# Side-chain changes in a minibinder against a response regulator receiver domain

The target was a response regulator receiver domain protein from Planctomycetota.

Target sequence: MSESARKVLILSGDLFFTSSLRSAAESAGFAAEIDAMPNAQRFVPKLASEEYSAVVIDLESPGLDVSKVIEALPAEPRPRTIAFGPHVQVARLEAARQAGCDHVVSRGQISANLATLLTGEA

Starting minibinder: SVEKLLEFMERFIRYRDFPNPEFYRMFEDLYRSFVEAIESGDLSDEDMKEFRRKFRKLYRRYRAAERRARRQ

Backbone model:
Amino acid sequence: MSESARKVLILSGDLFFTSSLRSAAESAGFAAEIDAMPNAQRFVPKLASEEYSAVVIDLESPGLDVSKVIEALPAEPRPRTIAFGPHVQVARLEAARQAGCDHVVSRGQISANLATLLTGEA
Amino acid sequence: SVEKLLEFMERFIRYRDFPNPEFYRMFEDLYRSFVEAIESGDLSDEDMKEFRRKFRKLYRRYRAAERRARRQ
């Protein structure tokens, strides 16, 4: 259990919201790497070559396919996945659950709880 | 050109006095994401439109924050 560096990949172009997510992650002891223009051709190799504790997925990212994030996760260590979107977009949230995300939450929930989601067991 | 836009972004981020470090980091995040898209060879015309839209939005918010800081 020797991961001394804790790094989170945040797939979201919502720069103002991700600024708050970065602050929450950093307060919990994680470095945050923001991908403001997420695309599978770029994030798949990144997930394969770098070690992340978690991947945070903005479900409103244009053209983002959650299944491709899940498929690209290394087996060991396997990053946890935290998807978020507007609470009113029920179908989008449900699709993320069905794709296999570990946590699927609203924007308010991730804003309030990211540190717990990164460190807790639920 | 893409190269000229990259040069503009780098100089903008490096030499601008930002009202707080969050703006610096947001501009840097956008720049880094743009560089990665260029390096992948996967930058479309639509990606360029989205990048410009994001930059303009961020720039407007930065300018508003800068004006507010000057009044204080």
């Amino acid at each position: 259990m020797s991961e001394s560096a804790r790094k989170v990949l945040i797939l979201s172009g919502d720069l103002f919201f991700t600024s708050s997510l970065r602050s929450a992650a950093e307060s919990a002891g994680f470095a945050a790497e923001i991908d403001a223009m997420p695309n599978a051709q770029r994030f798949v190799p990144k997930l394969a070559s770098e070690e992340y504790s978690a991947v945070v997925i903005d479900l409103e990212s244009p053209g983002l396919d959650v299944s491709k994030v899940i498929e690209a996760l290394p087996a060991e260590p396997r990053p946890r996945t935290i998807a978020f979107g507007p609470h009113v977009q029920v179908a989008r949230l449900e699709a993320a659950r069905q794709a296999g995300c570990d946590h699927v939450v609203s924007r308010g929930q991730i804003s309030a709880n990211l540190a717990t989601l990164l460190t807790g067991e639920a | 050109s893409v190269e000229k836009l990259l040069e503009f972004m780098e100089r903008f981020i490096r030499y601008r006095d930002f009202p707080n470090p969050e703006f610096y980091r947001m501009f840097e995040d956008l720049y880094r994401s743009f560089v990665e898209a260029i390096e992948s060879g996967d930058l479309s015309d639509e990606d360029m439109k989205e990048f410009r839209r994001k930059f303009r939005k961020l720039y407007r918010r930065y300018r508003a924050a800068e004006r507010r800081a000057r009044r204080q």

All structures and outcomes described here were computed with a structural model, and remain plausible predictions untested by experiment.

## 1. K54L + K57L

K54L + K57L was far inferior by the score to the starting design, the first reference. In the binder's third helix, Lys54 had rested against target Gly13 and Lys57 against target Phe16. With shorter, branched, uncharged leucines, the model could not place the binder reliably. The lysines' reach or charge may have mattered.

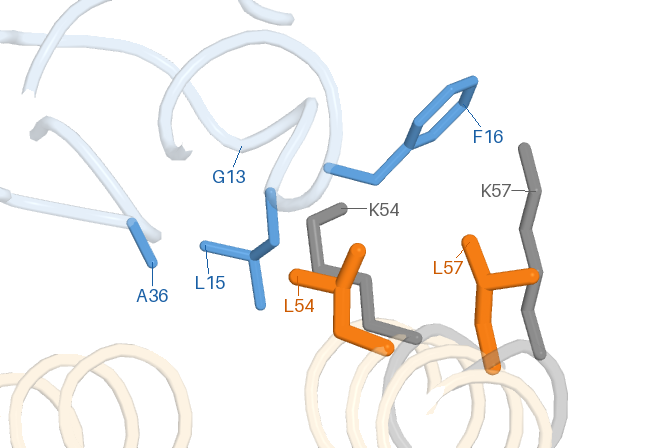
K54L + K57L near target Gly13, Leu15, Phe16 and Ala36, with old side chains gray, new ones orange and target residues blue. These views use one predicted model apiece and draw its polar contacts as dashes; only those that persist from model to model count as bonds in the text.

## 2. R25Q + K54L

R25Q + K54L made a much poorer predicted binder, with no dependable binding mode. Arg25, in the binder's second helix, had formed a salt bridge with target Glu26 while lying against target Arg22, despite their like charges. Neutral glutamine could not supply that ion pair, although the recurring K54L might equally have been responsible.

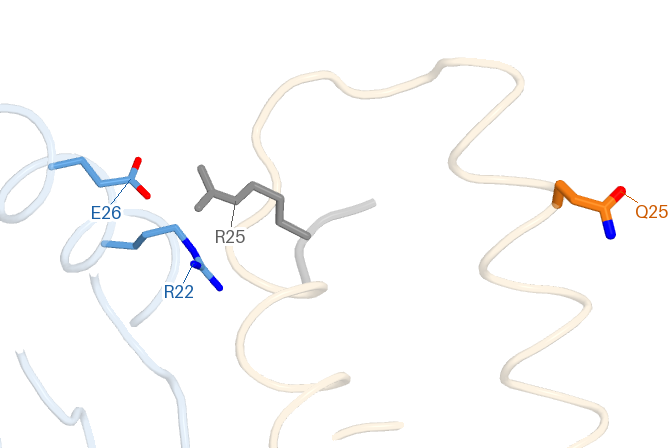
R25Q, overlaid on the reference pose, beside target Arg22 and Glu26.

## 3. R25I + D29R

By the score, R25I + D29R was far inferior. Binder Asp29, one turn beyond Arg25, had paired with target Arg22 and touched target Ile34. The changes removed the binder's side of both neighboring salt bridges and put a positive charge where target Arg22 had found a negative one. This may explain why the docking became uncertain.

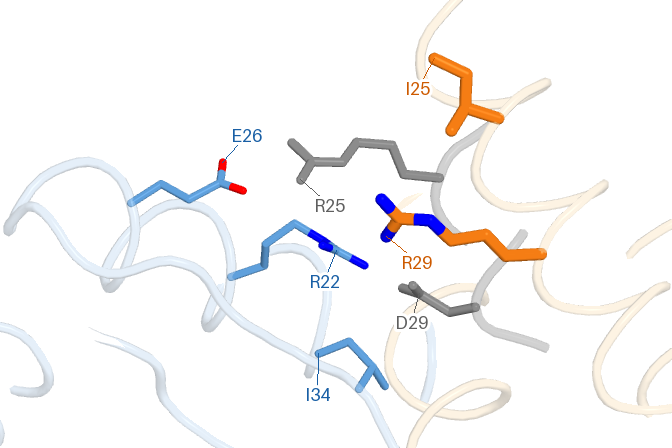
R25I + D29R on the reference pose, with target Arg22, Glu26 and Ile34.

## 4. S33F + D47Q

The S33F + D47Q variant was a far poorer predicted binder. Ser33, in the binder's second helix, had sat against target Ala36 and hydrogen-bonded to its backbone, whereas Asp47, in the third, only grazed target Met37. No clear arrangement emerged. Phenylalanine is bulky and lacks a hydroxyl, making it the likelier cause, though it was not tested alone.

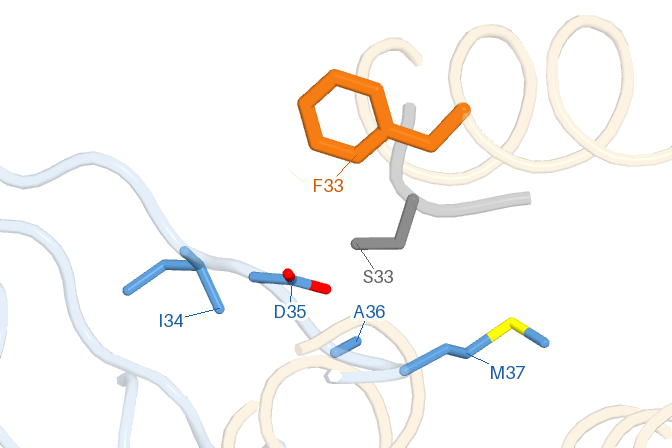
S33F superimposed on the reference pose, near target Ile34, Asp35, Ala36 and Met37.

## 5. D29N + S33Y

D29N + S33Y was also greatly inferior by the score, and its placement was unreliable. Asparagine kept the size of binder Asp29 but lacked the charge that complemented target Arg22. Tyrosine carries a hydroxyl, but at the end of a large ring, probably too far out to reproduce the bond from binder Ser33 to the target backbone.

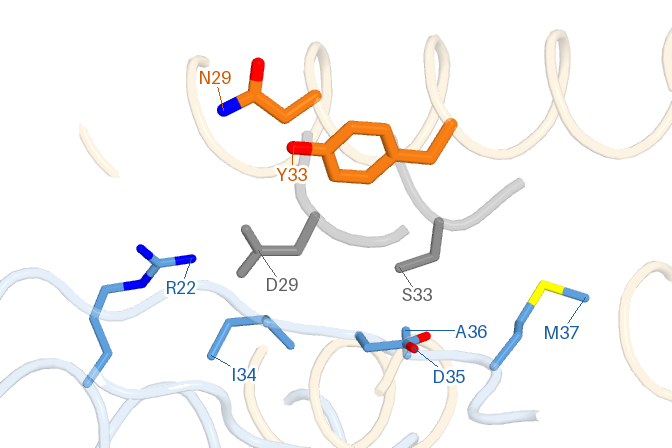
D29N + S33Y on the reference pose, with target Arg22 and Ile34 through Met37.

## 6. E22R + L30E

Combining E22R + L30E gave a much poorer predicted binder. In the second helix, binder Glu22 had only brushed target Ser19, while Leu30 made a hydrophobic contact with target Leu15. The variant found no convincing position. Burying a carboxylate against leucine would be costly, though the charge reversal at binder position 22 could have contributed.

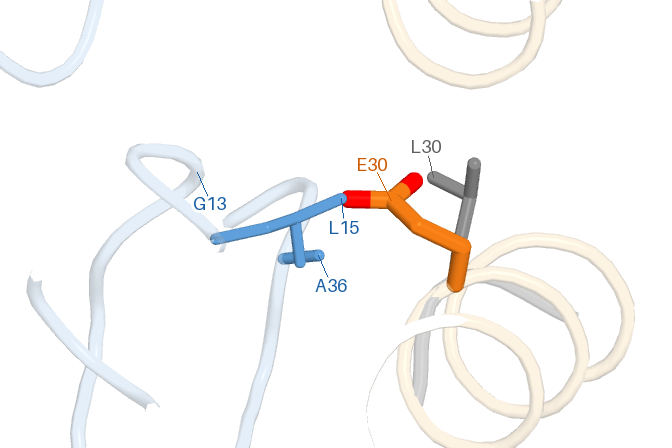
L30E overlaid on the reference pose, near target Gly13, Leu15 and Ala36.

## 7. M26L + K57A

M26L + K57A was inferior by the score. Met26, in the binder's second helix, had spanned target Leu15, Phe16 and Ser19; leucine kept only the first two. Binder Ala57 lost the lysine's contact with target Phe16, and binder Leu30 no longer met target Leu15. A new hydrogen bond from binder Glu22 to target Ser19 apparently did not compensate for the thinner packing.

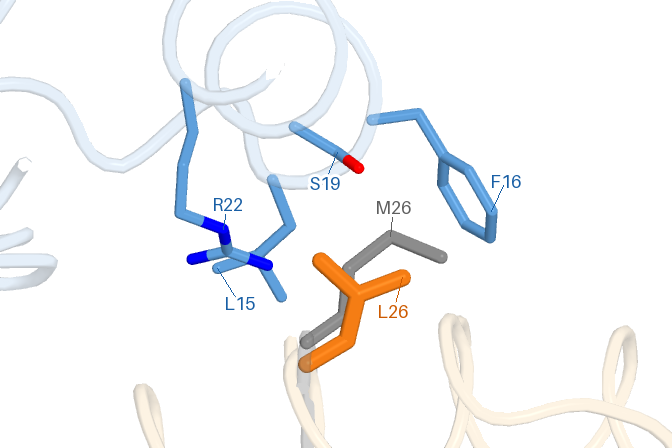
M26L among target Leu15, Phe16, Ser19 and Arg22.

## 8. R25V + F51Y

R25V + F51Y yielded a far poorer predicted binder that could not be docked with confidence. Valine could not replace binder Arg25 in pairing with target Glu26. Tyrosine added a hydroxyl to the ring of Phe51, which had lain against target Met37 from the binder's third helix. All the Arg25 replacements so far had fared badly, but each had a companion change.

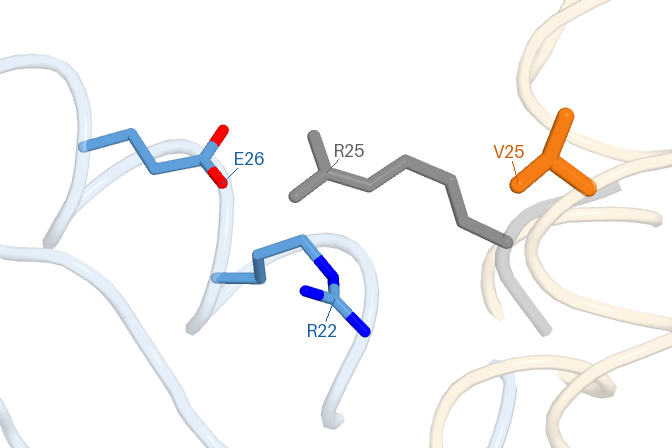
R25V on the reference pose, beside target Arg22 and Glu26.

## 9. D47E + R61F

D47E + R61F was superior by the score and became the reference. Where binder Asp47 had merely grazed target Met37, glutamate packed against it, hydrogen-bonded to target Asn39 and formed a salt bridge with target Arg42. One extra methylene seemingly brought the same charge within reach of its partners. Binder Phe61, in the third helix, met target Phe16 as arginine had.

Elsewhere, binder Glu50 gained contact with target Met37, and binder Ser33 bonded to the backbone of target Ile34. Binder Lys54 exchanged its packing against target Gly13 for a hydrogen bond to that residue's backbone.

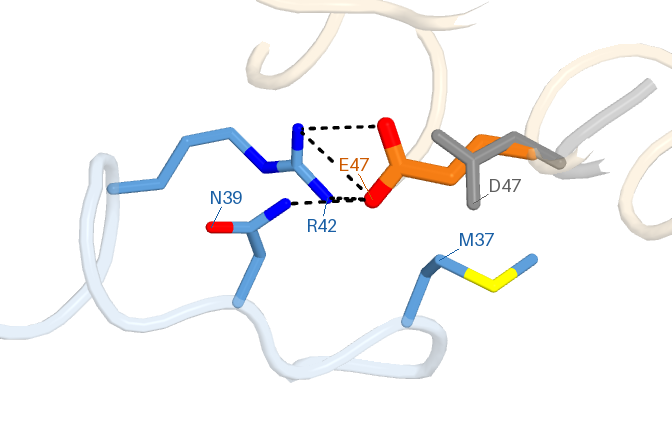
D47E with target Met37, Asn39 and Arg42.

## 10. D29A + E50R

Against the new reference, D29A + E50R was a much poorer predicted binder, with no well-defined pose. Alanine stripped binder position 29 of the carboxylate that had paired with target Arg22. Arginine reversed the charge of Glu50, which had lain against target Met37 from the binder's third helix. Either change could have unsettled the complex.

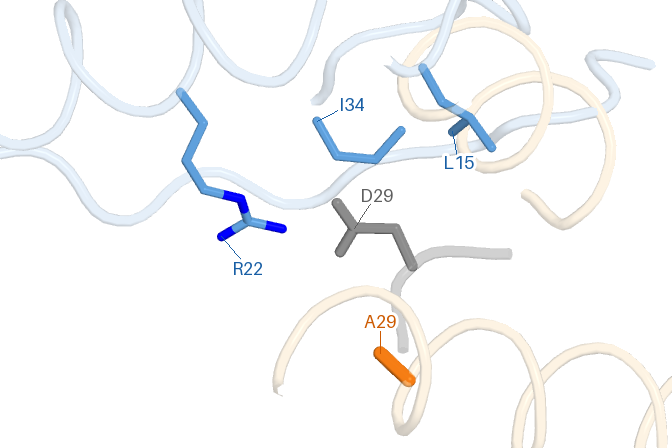
D29A superimposed on the reference pose, near target Leu15, Arg22 and Ile34.

## 11. D17R + E50R

D17R + E50R proved far inferior by the score and again left the docking unresolved. Asp17, in a binder loop, had no persistent target contact, so suspicion fell on the replacement of binder Glu50 beside target Met37. However, two acid-to-arginine changes also made the binder considerably more positive, which might have disturbed its fold or its approach.

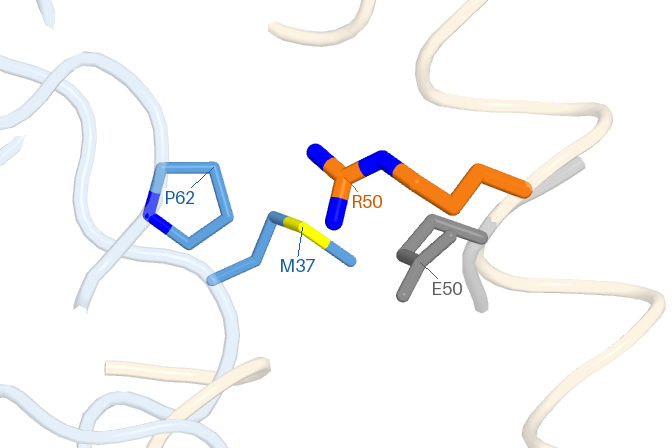
E50R on the reference pose, with target Met37 and Pro62.

## 12. E22Q + E47W

With E22Q + E47W, the design became a far poorer predicted binder. Binder Gln22 brushed target Ser19 just as glutamate had. Binder Trp47 still lay against target Met37 but lost the hydrogen bond to target Asn39 and the salt bridge to target Arg42, suggesting that packing alone was insufficient here.

Binder Asp42 picked up a hydrogen bond to target Asn39. However, binder Ser33 lost its bond to the backbone of target Ile34, and binder Ala37 parted from target Arg42.

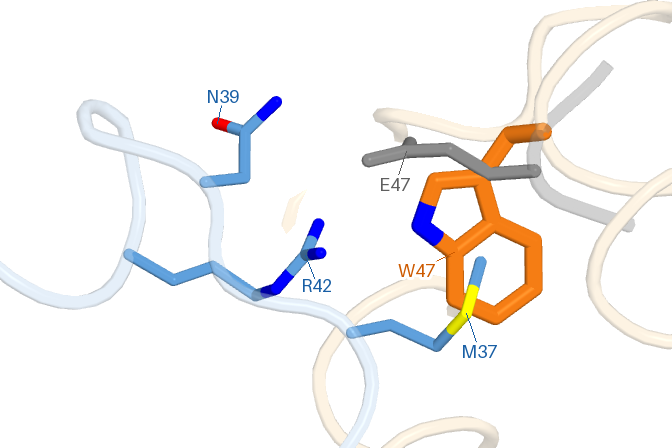
E47W beside target Met37, Asn39 and Arg42.

## 13. R25L + A37Y

The score marked R25L + A37Y as far inferior, and no trustworthy pose was found. Leucine, like the earlier replacements of binder Arg25, offered no charge to target Glu26. Ala37, in the binder's second helix, had fitted against target Arg42, where a tyrosine ring may have been too large.

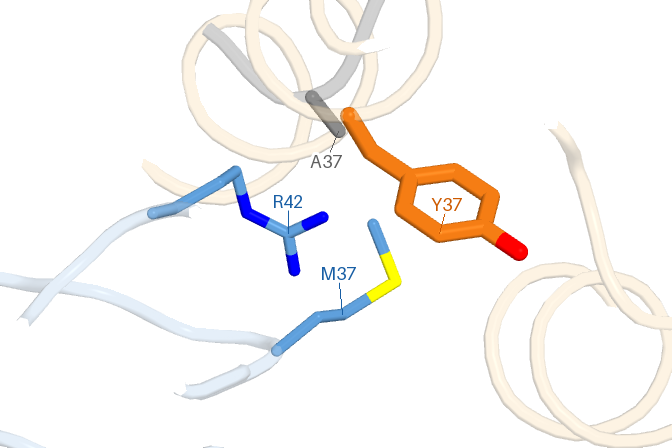
A37Y near target Met37 and Arg42.

## 14. D42T + F61R

D42T + F61R gave a better predicted binder and was carried forward as the reference. Asp42, in the loop between the binder's second and third helices, had formed a salt bridge with target Arg42 at the start, but by now only skimmed target Gln41 and Arg42. Threonine packed against the glutamine and hydrogen-bonded to the arginine. With binder Glu47 supplying a countercharge, a small neutral polar residue perhaps suited the loop better.

F61R restored the binder's original arginine, which still contacted target Phe16. The new contacts pointed to threonine, but the two changes were not separated.

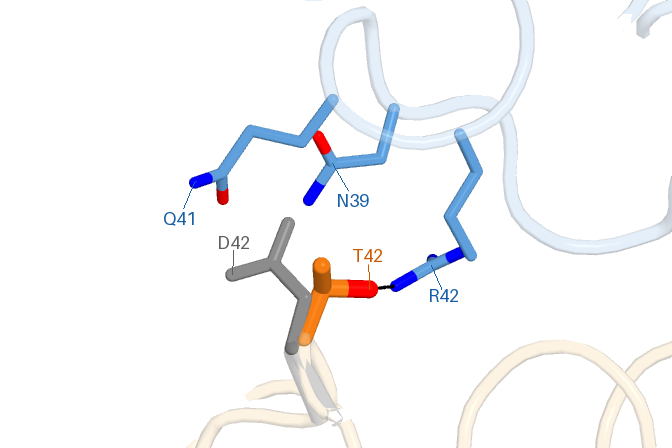
D42T with target Asn39, Gln41 and Arg42.

## 15. E50R + K54M

E50R + K54M was greatly inferior by the score, with the binder's position left in doubt. Binder Glu50 and Lys54 had both lain against target Met37, and the lysine had hydrogen-bonded to the backbone of target Gly13. Methionine offers a similar flexible chain without the amino group needed for that bond. E50R had also appeared only in much inferior variants, so the cause remained ambiguous.

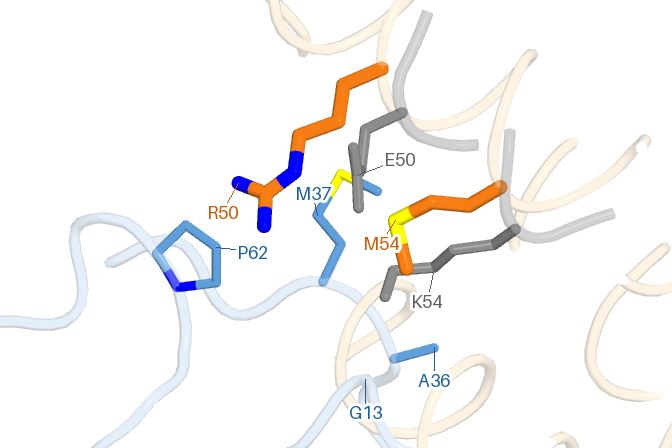
E50R + K54M on the reference pose, with target Gly13, Ala36, Met37 and Pro62.

## 16. E36D + A37E

E36D + A37E, adjacent changes in the second helix, produced a much poorer predicted binder. Binder Asp36 kept both the salt bridge to target Lys46 and the proximity to like-charged target Glu33. Binder Glu37 retained alanine's packing against target Arg42 and added a salt bridge to it, while binder Arg32 was no longer close to target Arg22.

Despite these seemingly favorable effects, binder Thr42 lost its contacts with target Gln41 and Arg42. The new glutamate may have competed for the arginine, although the contacts did not fully explain so large a decline.

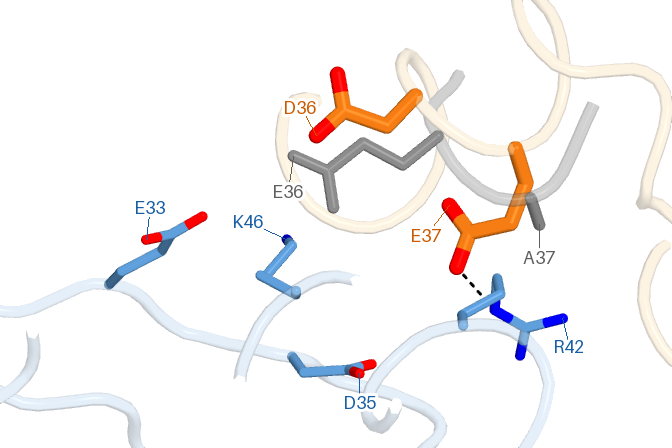
E36D + A37E with target Glu33, Asp35, Arg42 and Lys46.

## The resulting design and the target's preferences

The best design was variant 14, which differed from the start by D42T + D47E. It was far superior to the start by the score, and its interface was modelled with confidence.

Final minibinder: SVEKLLEFMERFIRYRDFPNPEFYRMFEDLYRSFVEAIESGTLSDEEMKEFRRKFRKLYRRYRAAERRARRQ

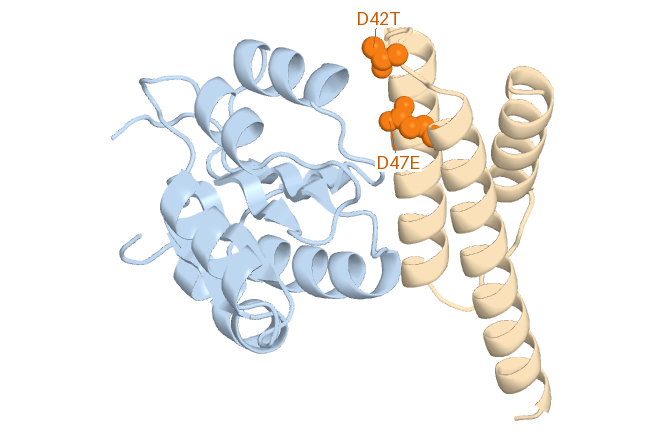
The final complex, with the target pale blue, the binder pale orange and side chains that differ from the start as orange spheres.

The predictions favored covering target Leu15 and Phe16 with hydrophobic side chains, supplied by binder Phe23, Met26, Leu30 and Leu58. Binder position 61 contacted target Phe16 as either arginine or phenylalanine. Binder Glu47, Glu50, Phe51 and Lys54 gathered around target Met37.

Around this packing, they favored complementary charges: binder Arg25 for target Glu26, binder Asp29 for target Arg22, and binder Glu36 for target Lys46. Target Arg42 was best served by a long acidic side chain at binder position 47, a small polar threonine at 42 and a compact alanine at 37. Binder Ser33 and Lys54 provided hydrogen bonds to the target backbone.

Since changes always came in pairs, the cautions apply to single positions only by inference. The predictions argued against removing the binder's charges at 25, 29 or 54, placing aromatic rings at 33, 37 or 47, and introducing an acid at 30 or arginine at 50. They also disfavored adding a salt bridge at the expense of neighboring contacts.